# Varying a minibinder against an SH3 domain-containing protein

The target was an SH3 domain-containing protein from Burkholderiaceae, and the sequence used may represent a single domain of it. The binding site spanned several strands, nearby loops and a short helical segment. The binder was a 75-residue miniprotein with three helices.

Target sequence: MLTGATFSTSAKNNTLSVDSAGSIKFCRNKSDCEIVTPTGELKSAIDDGYENLSIVEIYKNGNQEIAATSAGGCSRFFSFDQAIHVFSALNVGAGKDICNYKIDGKYLTSAYKLDSKQHEDVYELKNGTYHLVLSDVCVGCDQVSRSIYRDGQLSEKLLVTSEIKYTQRQPVTSLVATDKAWLFAEASNASRTEMYLVKGDKVQLLEFNDADGLWYFVRYLSKKNGPILKWVKCESLAICK

Starting binder: GKFYSKSDDNLTPEEIKELGEELAEELFYESPGLEDDPENRAAAEKQAREMLPDEAFEIFLEKLDKKVEEYEAER

In silico complex, binder last:
Amino acid sequence: MLTGATFSTSAKNNTLSVDSAGSIKFCRNKSDCEIVTPTGELKSAIDDGYENLSIVEIYKNGNQEIAATSAGGCSRFFSFDQAIHVFSALNVGAGKDICNYKIDGKYLTSAYKLDSKQHEDVYELKNGTYHLVLSDVCVGCDQVSRSIYRDGQLSEKLLVTSEIKYTQRQPVTSLVATDKAWLFAEASNASRTEMYLVKGDKVQLLEFNDADGLWYFVRYLSKKNGPILKWVKCESLAICK
Amino acid sequence: GKFYSKSDDNLTPEEIKELGEELAEELFYESPGLEDDPENRAAAEKQAREMLPDEAFEIFLEKLDKKVEEYEAER
């Protein structure tokens, strides 16, 4: 939410504002202002329920944007072409609304509920465009499922801790608590391999599965063989004790 | 840990290099804003020190520094 009433700079004569009545004002200078009627894509968004308008600066380039926000807290963003008085939709979330948005330096976050779980998507501003870089699911749970995106593609999943701020959530690890912890190719007893970990071995937890027993997909860095990615029973890990 | 494997050979220099570099890449992307947060950097280093052989850890540090430099140059 923007809290500031100052509009104008000597380096930029034109300003946008939204008054207390919800009207968009465009000012070329302090004495030359007009009410600008939403048209096109902005009007369509308003008609679709995105009625709460505000001025934002989401690209950190000195330009102002219009955020149209629904009663549920989801926003769509629009640029304003001052020369022809046209509002154009911005593709900030790659086709998704940005909900309960927060700007955090070069990051923009979207927080929403889906299927009774709290989600938080994080976009990074790079070369003038926002790109999804991570998505956390079950925010507020003891273990948060994080998906990492590189170049628009899912590259990794891991479990992270429950800190409120996404930058503070840390990879979840556990010690092996049993004398022997068998490694499995699947989250299934039938898939046991000939590999096992021993008490005191440390693993990073990547996924949880409770469809048939309680399982973690883990990463173990073997000093001899490099990374090992396998399933292990929850009961073998200290975190489950 | 103990497990049975086809190979008991010591890691080659190339395998040591790959371990260090791959972990640096992974930890950089797992922790948004690592380049700007000394606490997150220290946590990544602690994790890497616990998980890597000593030789690979030095490679991890070099790669992580390069990754941060590349990222800063693209900002």

At the start, the binder's opening loop lay against target Y196 and the loop around K224, while helix 1 met target R150, R219 and L221. The next loop reached target Y107, L134 and Y166. Helices 2 and 3 added mostly polar contacts, including those with target K202 and K106.

All structures and changes in binding described here were predicted by computation, not measured. Each variant was built on the best design so far, called the working design, and compared with it. Replacements always refer to the binder.

## 1. K2F + Y29R

K2F + Y29R scored below the starting design. Binder K2 had rested against target Y196, and Y29, in helix 1, against target R150. An aromatic ring can stack on arginine, whereas a second arginine may repel it. However, the variant could not be placed reliably on the target, and neither replacement could be blamed alone.

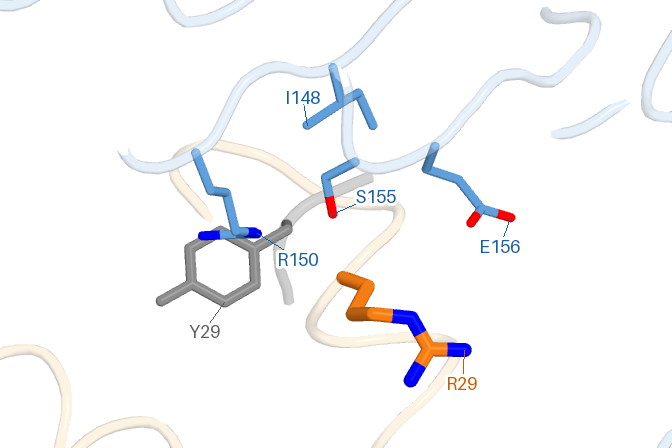
Y29R near target I148, R150 and E156, with the old side chain gray, the new one orange and target residues blue. Dashes in these pictures mark polar contacts in a single prediction; some don't hold up in repeat predictions, and the text doesn't count them.

## 2. E30S + S31I

Predicted binding was far stronger with E30S + S31I, which became the working design. In helix 1, E30 had formed a salt bridge with target R219 and a hydrogen bond with Q204, but it also sat near the negative charge of target E156. Serine gave up those bonds and removed the like-charge pairing, while keeping a backbone hydrogen bond to target R146 and contact with L158.

In the adjoining loop, S31 had lacked a steady partner, whereas isoleucine lay against the nonpolar ring of target P171. Charge relief and new hydrophobic contact were both plausible contributors, though their shares could not be separated.

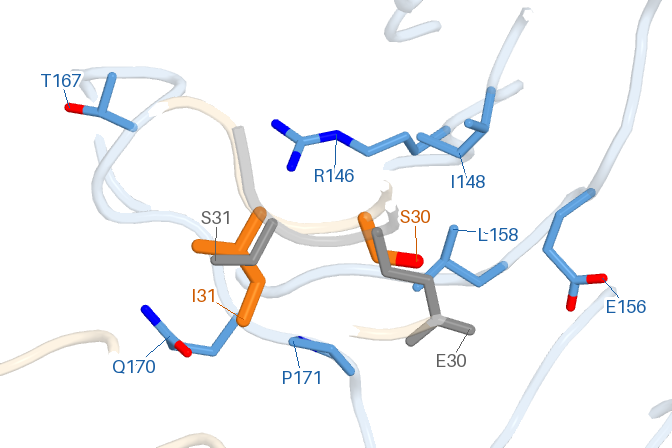
E30S + S31I with target R146, E156, L158 and P171.

## 3. M51Q

M51Q scored far below the working design. The helix 2 methionine had touched target Q204 and L221, and glutamine kept only the latter. Binder L19 also lost contact with target G226 and P227. Glutamine is close to methionine in size, so the likely problem was burying a polar amide beside a leucine.

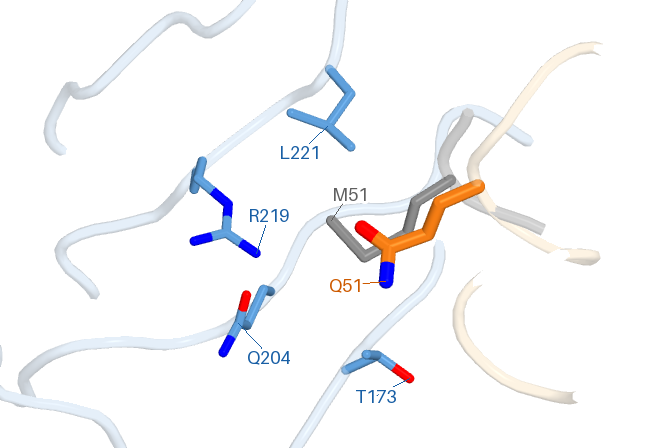
M51Q with target T173, Q204, R219 and L221.

## 4. P32L

P32L left predicted binding essentially unchanged, so proline stayed. This loop residue had nestled among target Y107, L134, Y166 and T167. Leucine reached all but T167, and the backbone hydrogen bond from binder G33 to target Y107 disappeared. Another aliphatic side chain apparently served this largely hydrophobic patch about as well.

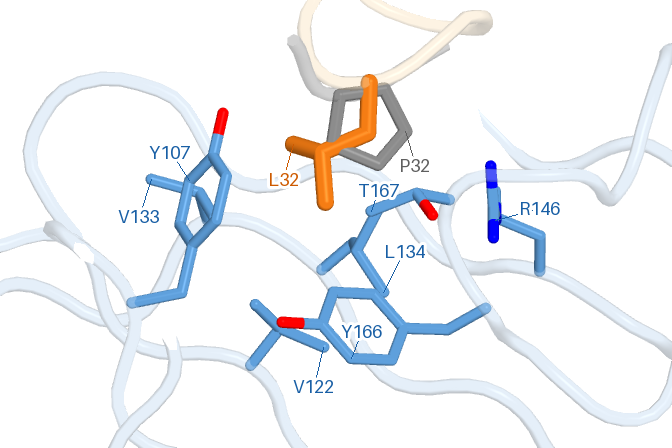
P32L among target Y107, L134, Y166 and T167.

## 5. Y4W

Y4W scored about level with the working design and was not kept. In the opening loop, tyrosine had only grazed target Y196, while the larger tryptophan leaned on target M195 and N225. Perhaps contacts made by a loose terminal segment gained little once the cost of holding it still was paid.

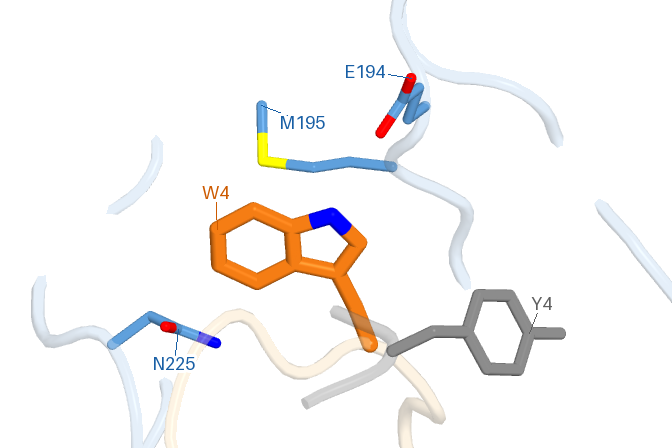
Y4W near target E194, M195 and N225, with the old binder overlaid on the new pose.

## 6. F3T + G33V

F3T + G33V was far inferior by the score. Binder F3 had touched target M195, and G33, in the loop after helix 1, had bonded through its backbone to target Y107. No dependable model of the new complex emerged. Threonine offers less nonpolar surface, and valine cannot adopt some turns open to glycine, so either could have contributed.

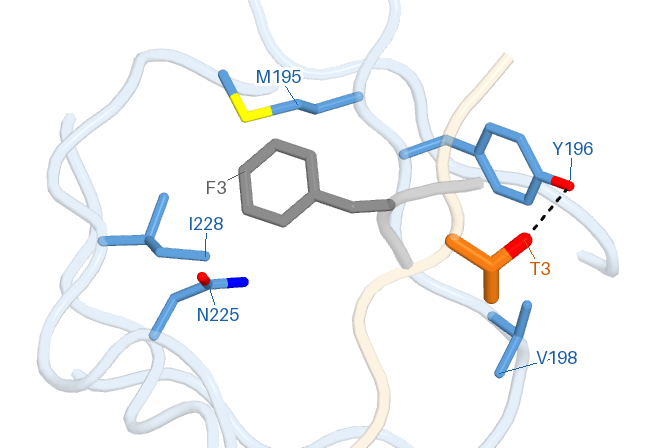
F3T with target M195, Y196, N225 and I228.

## 7. F3N + L19Y

F3N + L19Y was expected to reduce affinity sharply. Asparagine retained the contact with target M195 and added N225 and I228. In helix 1, L19 had fitted against target L221, G226 and P227. Tyrosine hydrogen-bonded to the target backbone at N225 and G226 but lost L221, as did binder L52. The larger ring may have disturbed the hydrophobic fit there, although its effect was not isolated from F3N.

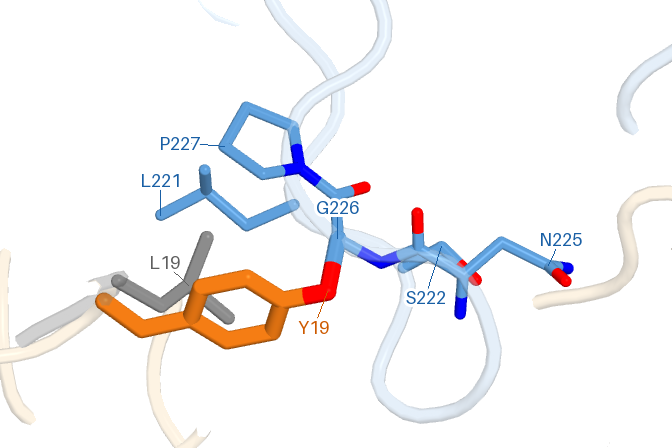
L19Y beside target L221, N225, G226 and P227.

## 8. P32F + P53Q

The variant carrying P32F + P53Q scored far below the working design. Binder P32 had occupied the patch around target Y107 and Y166, while P53, in the loop after helix 2, had touched target K223. The new arrangement was too uncertain to interpret. Phenylalanine may have been too bulky, or removing two prolines may have loosened the binder's loops.

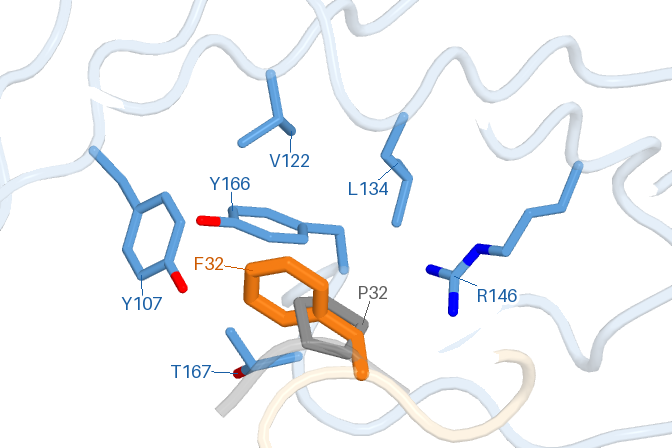
P32F with target Y107, L134, Y166 and T167.

## 9. R75E

R75E made no appreciable difference to predicted binding and was set aside. The binder's last residue had only brushed target K106, and glutamate found no lasting partner. An opposite charge might have attracted that lysine, but the chain end was probably too peripheral to matter.

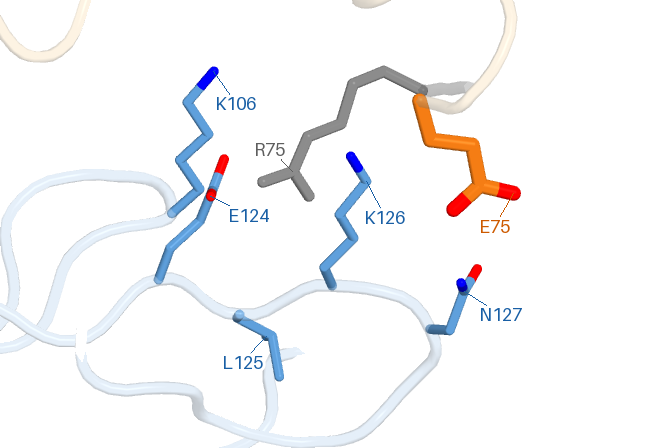
R75E near target K106, E124 and K126.

## 10. E26F

E26F was expected to enhance affinity and joined E30S + S31I in the working design. The helix 1 glutamate had sat close to target E156, another acid. Phenylalanine instead lay against target E156, L158, Q204 and R219, and binder Q47 gained a hydrogen bond to Q204. The ring probably helped both by removing repulsion and by covering the leucine and the carbon-rich stems of its polar neighbors.

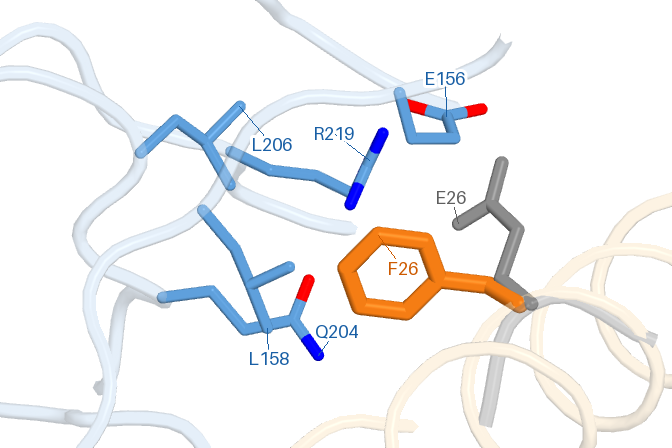
E26F with target E156, L158, Q204 and R219.

## 11. L11D + Q47I

With L11D + Q47I, the score stayed about the same, and neither was carried forward. In the opening loop, L11 had lain along target K223 through G226, whereas aspartate made no steady contact. In helix 2, Q47 had touched target T173 and bonded to Q204, while isoleucine met P171 instead. Either the lost contacts mattered little or the replacements offset each other.

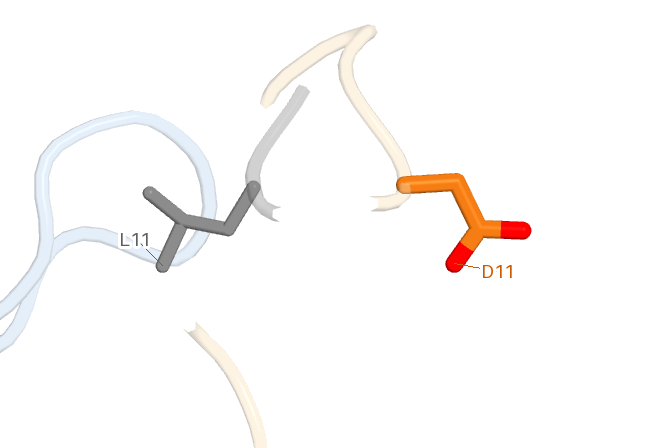
L11D with the old binder overlaid on the new pose and no target residue close enough to draw.

## 12. P32Q + Q47W

Predicted binding was much weaker for P32Q + Q47W. Glutamine at 32 lost target Y107, and binder G33 and E35 lost their bonds to target Y107 and K106, respectively. Tryptophan covered target P171, T173 and Q204 without the old hydrogen bond. A polar group in the hydrophobic patch or excess bulk at 47 could have been responsible.

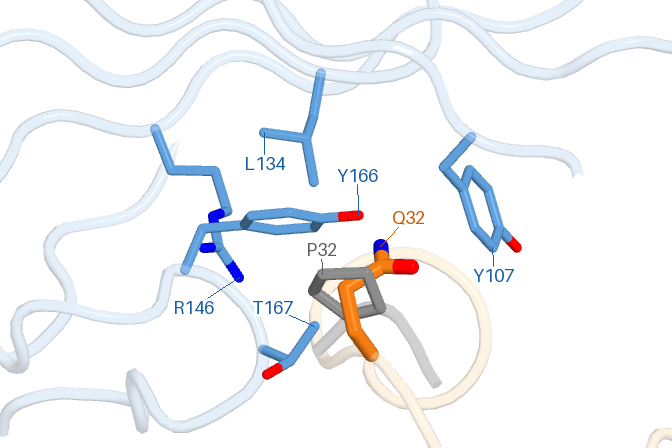
P32Q among target Y107, L134, Y166 and T167.

## 13. L11W

L11W was inferior to the working design by the score. Tryptophan preserved leucine's contacts and added hydrogen bonds to the target backbone at S222 and K223. Elsewhere, binder L19, F26 and M51 lost touch with target G226, Q204 and V203, respectively. Accommodating the large ring may have worsened the fit of the helices.

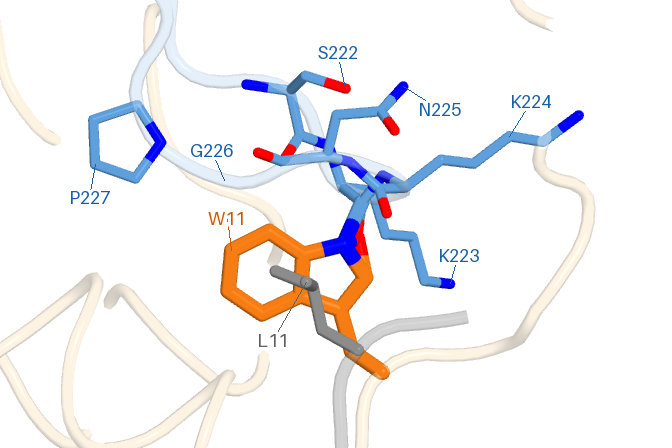
L11W beside the target segment from S222 to P227.

## 14. L11Y

L11Y weakened predicted binding. Of the target loop that leucine had covered, tyrosine reached only K223, while binder M51 lost target V203 and binder L52 lost target L221. Since the L11D variant had shed its loop contacts at no net cost, disruption by a bulky ring seemed a likelier explanation than lost local contact.

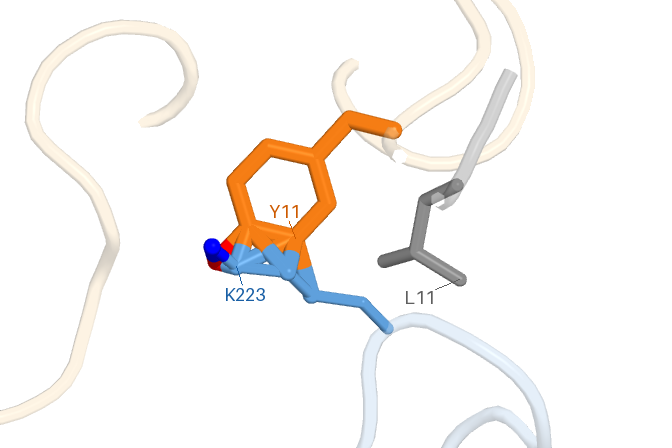
L11Y near target K223, with the old binder overlaid on the new pose.

## 15. K2L

K2L scored roughly even with the working design and was not adopted. Lysine had scarcely reached target V198, whereas leucine settled among target M195, L197, Y220, S222, N225 and I228. The contacts did not explain why this added burial brought no predicted gain.

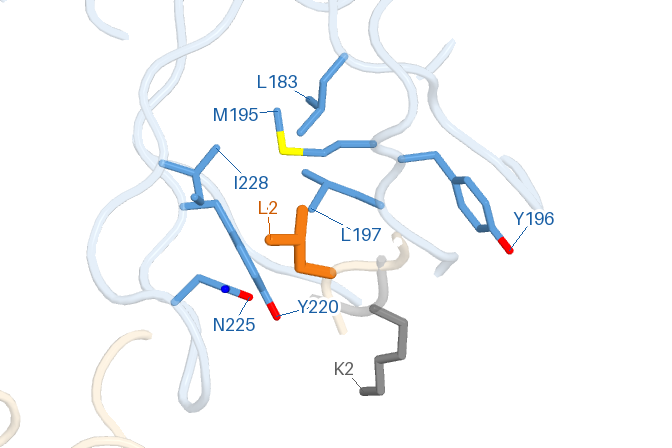
K2L with target M195, L197, Y220 and I228.

## The final design

The best design carried E26F + E30S + S31I. It scored far above the start, and its interface was predicted with confidence.

Final binder: GKFYSKSDDNLTPEEIKELGEELAEFLFYSIPGLEDDPENRAAAEKQAREMLPDEAFEIFLEKLDKKVEEYEAER

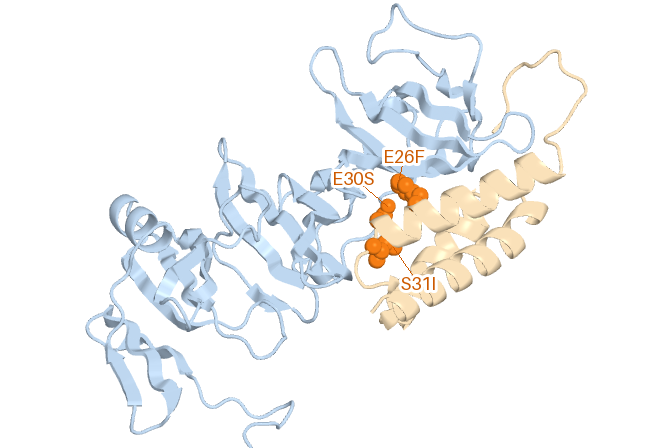
The final complex, with the target pale blue, the binder pale orange and the changed side chains as orange spheres.

## What this target wants from a binder

The predictions favored uncharged side chains facing target E156 and L158: an aromatic ring at binder position 26, and a small serine at 30 paired with isoleucine at 31 against target P171. They also favored methionine over glutamine at 51, beside target L221. Proline or leucine suited position 32, against target Y107, L134 and Y166. Binder L19, Y29 and G33 looked worth preserving, though they were only changed in paired replacements.

The predictions argued against acids near target E156, a polar amide at binder position 51 and large aromatic rings at 11. Extra contacts from positions 2 and 4, or a reversed charge at 75, offered no predicted advantage.